Researcher: An isoleucine on one helix of the target sits among residues from all three CDRs of our nanobody. The target is a putative transcriptional regulator from Treponema, and both chains are numbered sequentially, without an antibody numbering scheme.

Target: MDEKNKPVINLEATAANIKDFRLRKGYSVRDLQKIFGFSSVEAIYGWEKGKYLPSIDNLIILASIYGVSVDDIIIKG

Starting nanobody: QVQLVESGGGLVQAGGSLRLSCVVSGSVSNVLNIGWYRQAPGKQRELVAAIYTGDILRYVDSVKGRFTISKDNAKKTVYLQMNSLKPEDTADYFCNLIMLRGGLVEVWGQGTQVTVSS

Predicted starting complex, target first:
């Protein structure tokens, strides 16, 4: 029901976590762009600035690339 | 030296099928993904399908349900089975591999042409 009286997913904290995992792996934003096959870096910046979450498909790929689970990426509370 | 050689392209009628092959030669290490891109005349190259570490598959929306990517590690080969082909699928198809070797290394094949007639 009420987990810390806020939405289940913390968008800002999740965005910071996505960026932190990328930096730990040593990937640039352009590296991720190439891996995902995106035409620009816009989506990746959107994820890391907390504008929106990655789609579920993209979260699964991120988890694979980072060597973690989706649950490790998503921050609640 | 890593090289990618595509084959299996050709001319096919709409509704038909083709199977593309990409043979990987040379020594690879820490492959992040391997997949297929396509480029139609006058257009930007776009992702079609890829296999990521952990056998995670990705397809662009326009090919979901029609194309299947797969691999045979023993043959060092990646396949793209293309069913229900449409004239919009007409393009050069390129194999692409991304790996870590000190840094991120991207390798491209020379491509194989697919032409779908109406």
């Amino acid at each position: 029901m009420d987990e810390k009286n806020k939405p289940v997913i913390n968008l800002e904290a999740t965005a910071a976590n996505i960026k932190d995992f990328r930096l730990r792996k040593g990937y640039s934003v352009r590296d991720l762009q190439k891996i995902f096959g995106f035409s620009s870096v816009e989506a990746i910046y959107g994820w890391e600035k907390g504008k929106y979450l990655p789609s579920i498909d993209n979260l699964i790929i991120l988890a694979s690339i980072y060597g973690v689970s989706v649950d490790d990426i998503i921050i609640k509370g | 030296q890593v090289q990618l050689v595509e084959s299996g392209g050709g001319l096919v009628q709409a509704g038909g099928s083709l199977r593309l092959s990409c043979v990987v030669s040379g020594s690879v290490s820490n492959v992040l993904n391997i997949g297929w891109y396509r480029q139609a005349p006058g257009k930007q190259r776009e992702l079609v399908a890829a296999i990521y570490t952990g056998d995670i598959l990705r397809y662009v929306d326009s090919v979901k349900g029609r194309f299947t990517i797969s691999k045979d590690n023993a043959k060092k080969t990646v396949y793209l089975q293309m069913n229900s082909l449409k004239p919009e699928d007409t393009a050069d198809y390129f194999c692409n591999l991304i790996m870590l070797r000190g840094g991120l290394v991207e390798v491209w094949g020379q491509g194989t042409q697919v032409t779908v007639s109406s």

Modeller: That is target I35, initially touched by binder L32, Y52, I98 and L104. Every structure and outcome here is computed by a prediction model, with nothing measured in a lab. Each mutant is compared with the template, meaning the best design so far.

Researcher: Is L100F, in CDR3, likely to harm binding?

Modeller: No, it likely helps, and it becomes the template. Both side chains rest on target Y27, but a ring may offer that tyrosine a broader face. Binder N33 also gains a hydrogen bond to the target I35 backbone, and binder L104 reaches target K34.

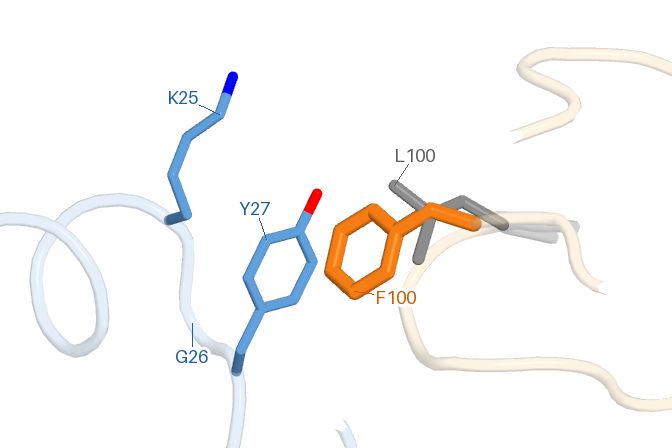
L100F beside target K25, G26 and Y27, with the old side chain gray, the new one orange and target residues blue. Here and below, any dashes link polar atoms that lie close in one sampled model; the discussion ignores those that don't recur across predictions.

Researcher: Is binding enhanced by L32F+I56P?

Modeller: No, it is predicted to be greatly diminished. In CDR1, F32 adds target I65 to leucine's contacts with Y27 and I35, while in CDR2, P56 still touches target I60. Binder L104 loses target K34. Ring bulk or proline's rigid backbone could be responsible.

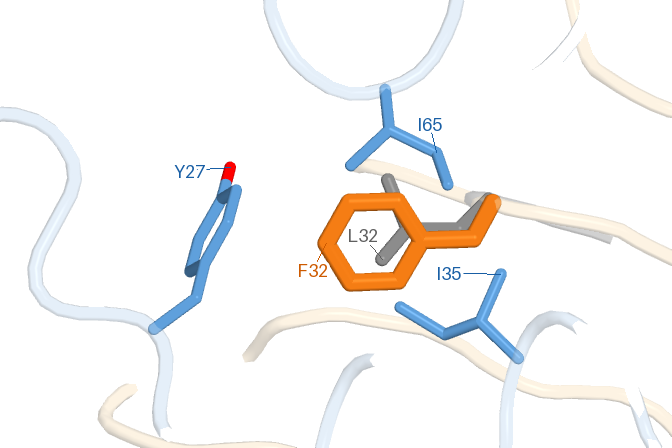
L32F with target Y27, I35 and I65.

Researcher: Quick check on Y52F+T53V in CDR2: gain, loss or wash?

Modeller: A predicted gain, and the new template. F52 gives up tyrosine's hydrogen bond to the target I35 backbone, keeps I35 and I61, and adds F36. V53 retains the backbone hydrogen bond to target S64 and now packs against S64 and I65. Binder R58 switches its hydrogen bond from the target F36 backbone to N58. Shedding hydroxyls plausibly suits this greasy patch, though neither substitution can take sole credit.

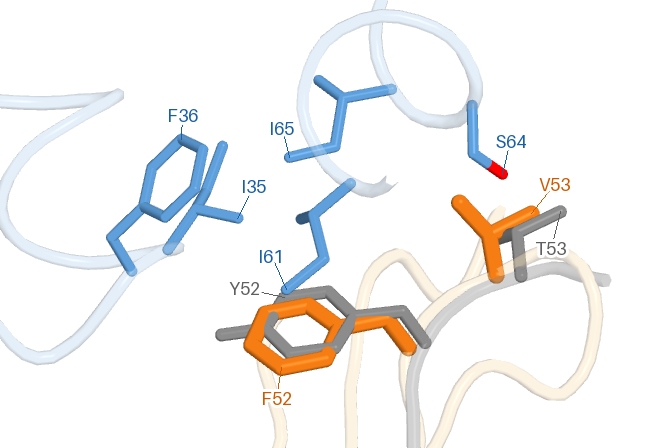
Y52F+T53V with target I35, F36, I61, S64 and I65.

Researcher: Can G54S out-bind the template?

Modeller: No, it falls far short in the prediction. Either residue only grazes target S64, so contacts don't explain it. CDR2 may need a backbone shape that glycine adopts more easily.

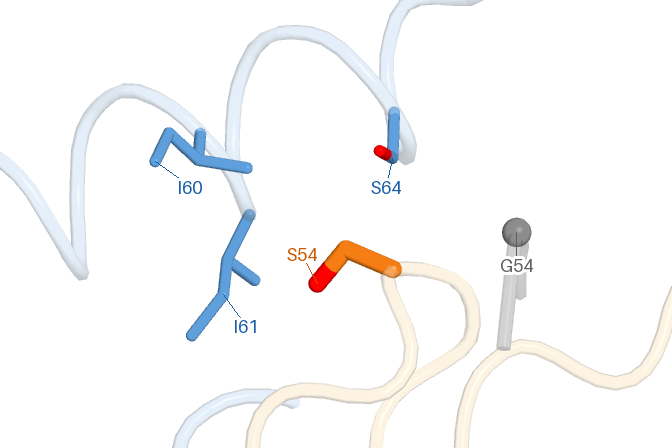
G54S near target I60, I61 and S64.

Researcher: If I introduce F52I+E106I, does binding go down?

Modeller: Yes, predicted binding drops sharply. I52 keeps target I61 but loses I35 and F36, and the binder's framework Y37 leaves target G37. In CDR3, I106 packs against target K34, which glutamate scarcely reached. Losing the ring or the negative charge could each matter.

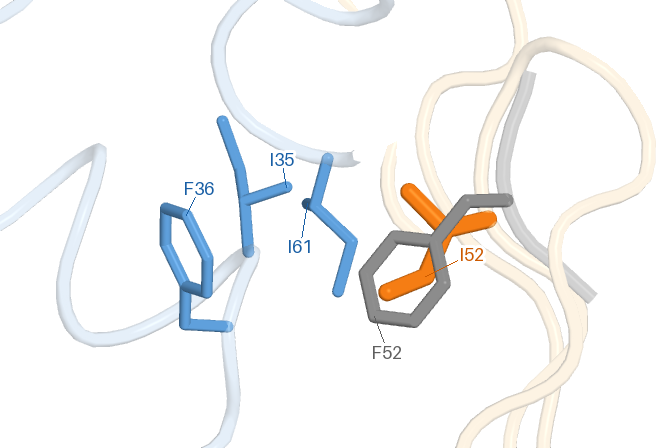
F52I with target I35, F36 and I61.

Researcher: In which direction does F52W push binding?

Modeller: Downward, in the model. Tryptophan keeps target F36 and I61 but trades packing on I35 for a hydrogen bond to its backbone, while binder N33 loses its own bond there. The larger ring seems to fit less well.

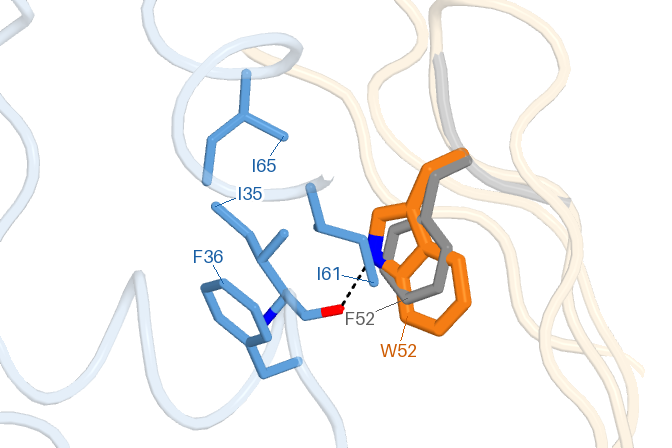
F52W with target I35, F36, I61 and I65.

Researcher: Is L32D likely to be harmful?

Modeller: No, likely neutral, and the template stays. Aspartate keeps leucine's contacts with target Y27 and I35 and adds a hydrogen bond to Y27, which may offset the cost of placing a charge there.

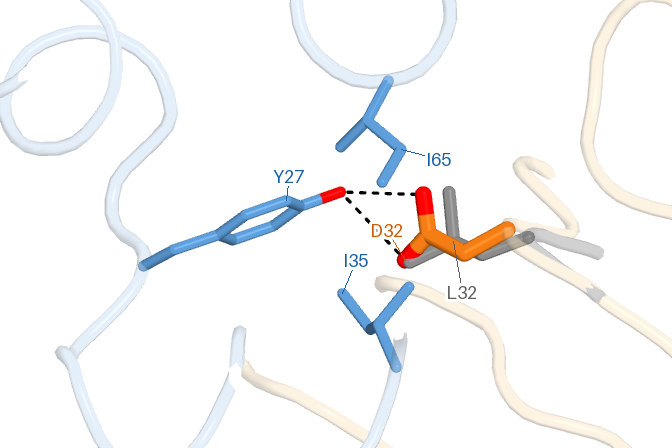
L32D with target Y27, I35 and I65.

Researcher: Does N33T+L104K enhance binding?

Modeller: No, predicted binding is much diminished, and the model cannot place the nanobody reliably. In the template, N33 bonds to the target I35 backbone and L104 lies across target D31, K34 and I35. Threonine may not reach, or lysine may be repelled by K34, but that is conjecture.

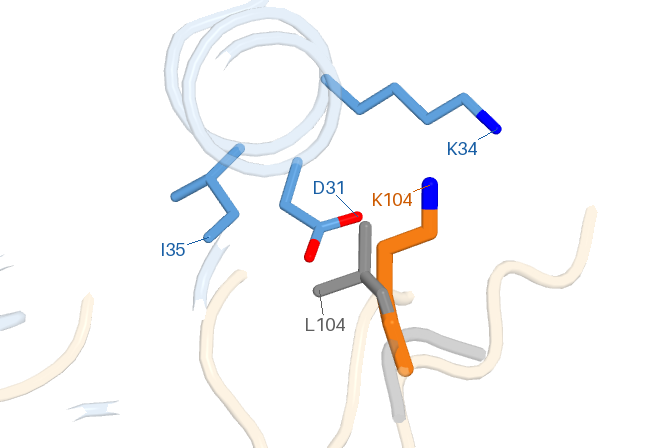
L104K laid onto the template's pose, with target D31, K34 and I35.

Researcher: Gain, loss or wash for V53I+F100Y?

Modeller: A predicted loss. I53 keeps valine's contacts with target S64 and I65, and Y100 stays on target Y27. The extra carbon and hydroxyl find no new partners, and the contacts don't reveal why it slips.

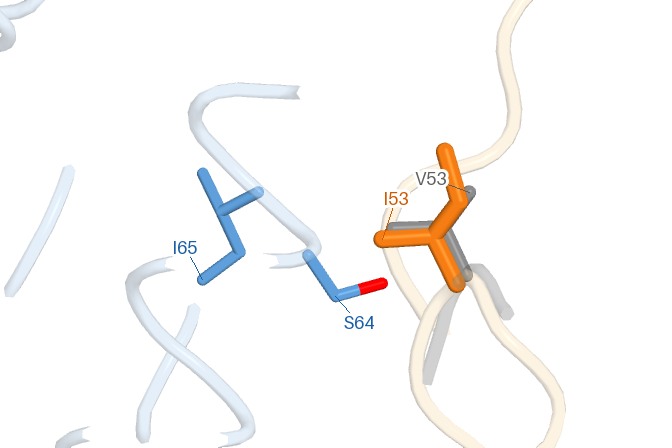
V53I with target S64 and I65.

Researcher: Can L32Y beat the template?

Modeller: No, it is predicted to fall well short. Tyrosine adds a hydrogen bond to target Y27 and touches I65, but binder F52 loses target I35, binder Y37 loses target G37, and binder V53 loses its bond to target S64. The ring probably wedges its neighbours out of position.

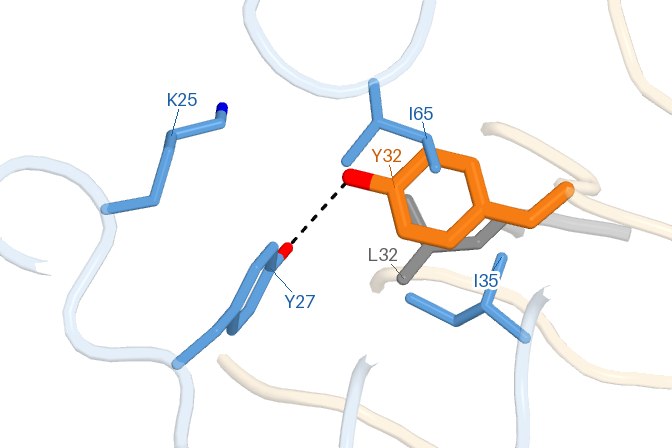
L32Y with target K25, Y27, I35 and I65.

Researcher: With R58V+F100M, does binding go down?

Modeller: Yes, the model has it dropping steeply. In CDR2, arginine bonds to target N58 and packs on I61, whereas valine only brushes I61. M100 still meets target Y27, but without a ring. Either loss could contribute.

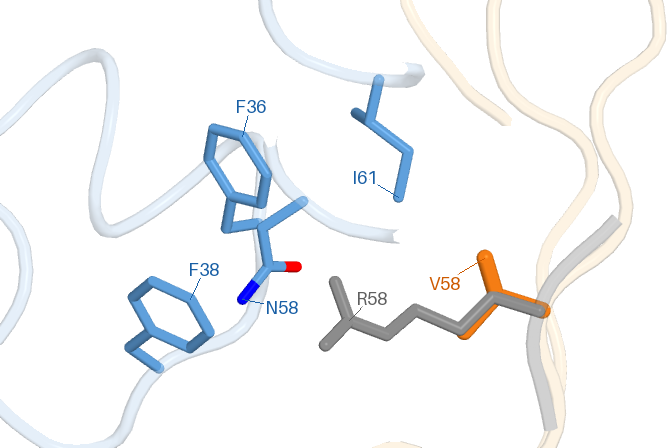
R58V with target F36, F38, N58 and I61.

Researcher: Which way does I56Y push binding?

Modeller: Far downward, as predicted by the model. Tyrosine keeps target I60 but exchanges I61 for S64. A compact aliphatic side chain presumably nestles better against those isoleucines.

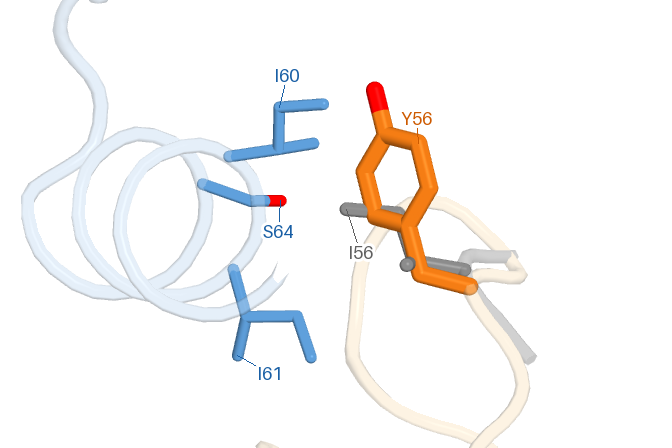
I56Y with target I60, I61 and S64.

Researcher: Is the reversion F100L likely to hurt?

Modeller: Yes, likely a great deal. Leucine still touches target Y27, but binder L32 loses Y27, binder L104 loses target K34, and binder V53 loses its bond to target S64. The ring appears to steady the wider interface.

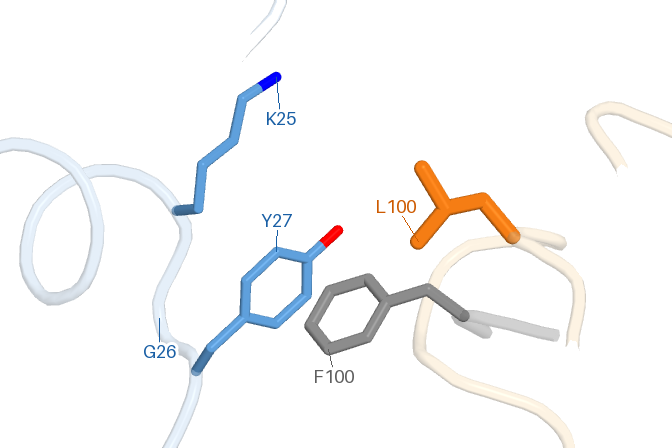
F100L with target K25, G26 and Y27.

Researcher: Is binding enhanced by L32F+V53G?

Modeller: No, it is expected to be far weaker. F32 touches target Y27 and I35 as leucine does, while G53 loses the hydrogen bond to target S64 and the packing on S64 and I65. Glycine may leave a gap, though a ring at 32 is also suspect.

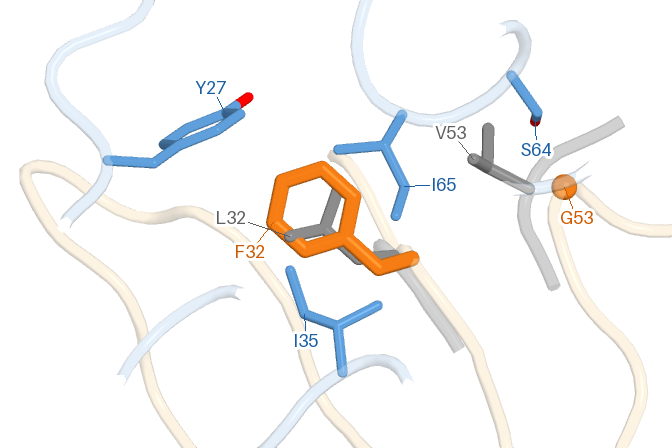
L32F+V53G with target Y27, I35, S64 and I65.

Researcher: And F52L+F100W: gain, loss or wash?

Modeller: A loss, in the prediction. L52 keeps target F36 and I61 but lets go of I35, while W100 covers target G26 as well as Y27. Binder E106 gains a salt bridge to target K34, yet binder V53's bond to target S64 goes, as does binder Y37's contact with target G37. The new contacts apparently don't compensate.

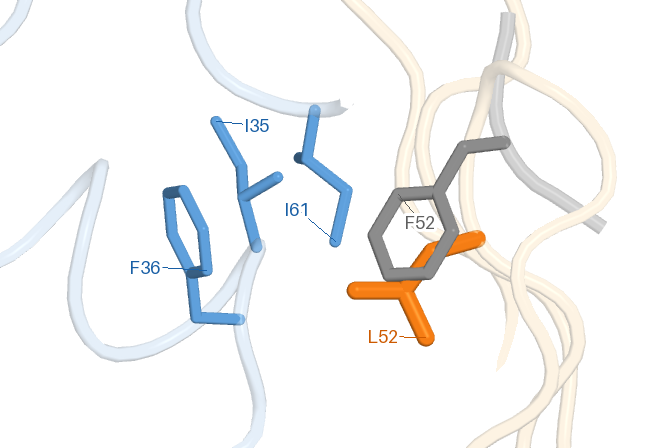
F52L with target I35, F36 and I61.

Researcher: Can F52M+I98V out-bind the template?

Modeller: No, it is predicted to fall far short, with no dependable binding pose. The template's F52 and its CDR3 residue I98 both press on target I35, and I98 also meets K34. Trimming both may leave too little support there.

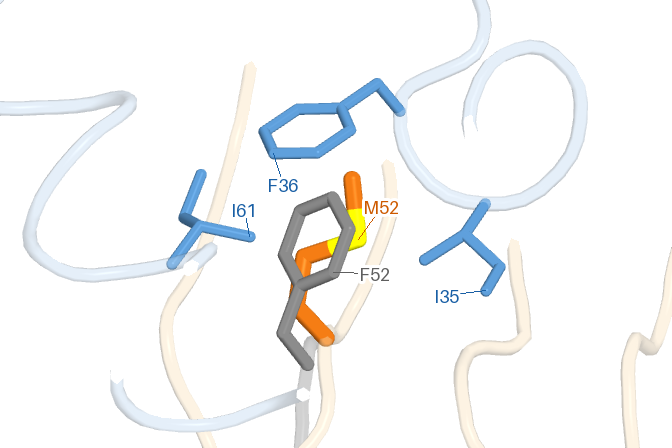
F52M with target I35, F36 and I61.

Researcher: If I introduce L32I, does binding go down?

Modeller: No, predicted binding goes up, and this becomes the template. I32 keeps target I35 and releases Y27, while binder F100 extends to target G26 and binder F52 loses target F36. Branching nearer the backbone may let CDR3 settle better, though the contacts leave that uncertain.

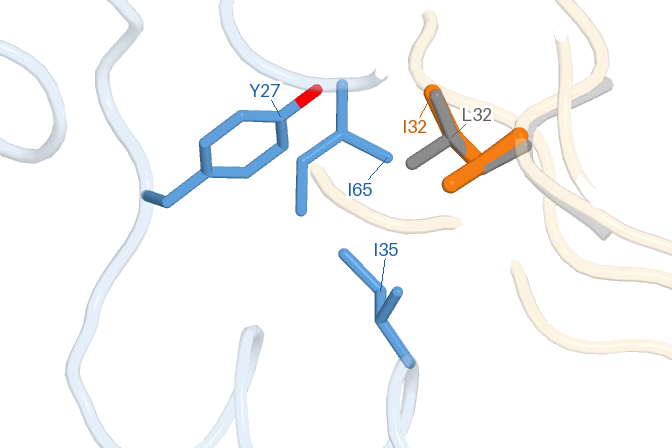
L32I with target Y27, I35 and I65.

Researcher: In which direction does F100W push binding?

Modeller: Nowhere; predicted binding stays put, and so does the template. Tryptophan covers target G26 and Y27 just as phenylalanine does, and binder I32 picks up Y27. The larger ring seems tolerated, hinting that F52L was the costly half of F52L+F100W, albeit on another template.

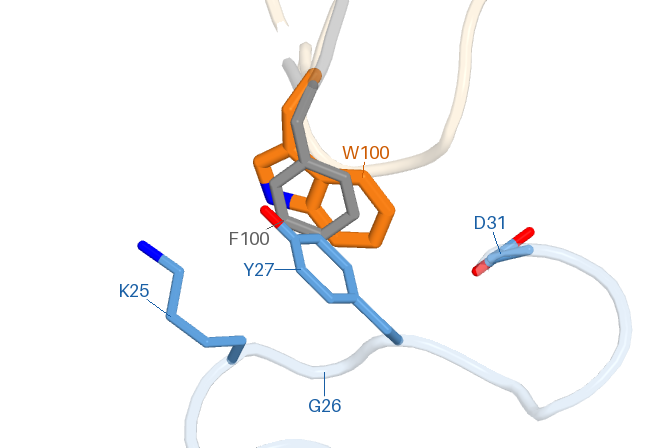
F100W with target K25, G26, Y27 and D31.

Researcher: Is R58M likely to be harmful?

Modeller: Yes, likely harmful. Methionine packs on target I61 but gives up arginine's hydrogen bond to N58, and binder F100 loses target G26. A long polar side chain seems to suit this edge better.

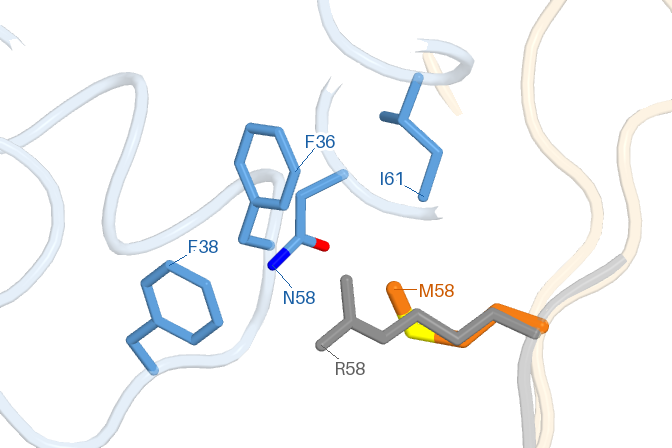
R58M with target F36, F38, N58 and I61.

Researcher: Which design comes out best overall?

Modeller: The one carrying L32I+Y52F+T53V+L100F. It is predicted to bind far better than the start, with a confidently modelled interface.

Final nanobody: QVQLVESGGGLVQAGGSLRLSCVVSGSVSNVINIGWYRQAPGKQRELVAAIFVGDILRYVDSVKGRFTISKDNAKKTVYLQMNSLKPEDTADYFCNLIMFRGGLVEVWGQGTQVTVSS

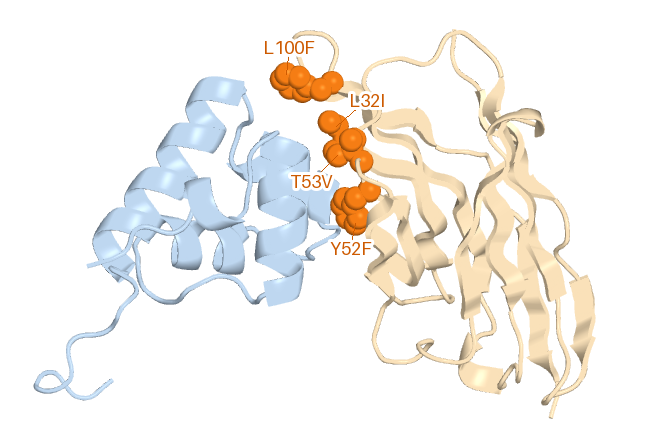
The whole final complex, with the target pale blue, the binder pale orange and side chains that differ from the start as orange spheres.

Researcher: So what does this target want from a binder?

Modeller: The predictions favor close hydrophobic packing around target I35, supplied by binder I32, F52, I98 and L104, with binder N33 bonding to its backbone. They favor phenylalanine or tryptophan at binder 100 against target G26 and Y27. In CDR2, they favor F52 reaching target I61, V53 against target S64 and I65, glycine at 54, a compact I56 on target I60, and R58 bonding to target N58. The cases for N33, V53, I98 and L104 are less certain, since those positions change only in pairs.

The predictions argue against rings at binder 32, tyrosine at 56, serine at 54, leucine at 100, a nonpolar residue at 58, and tryptophan or, more tentatively, an aliphatic residue at 52. An added hydrogen bond is worth little in these models if it disturbs the packing around it.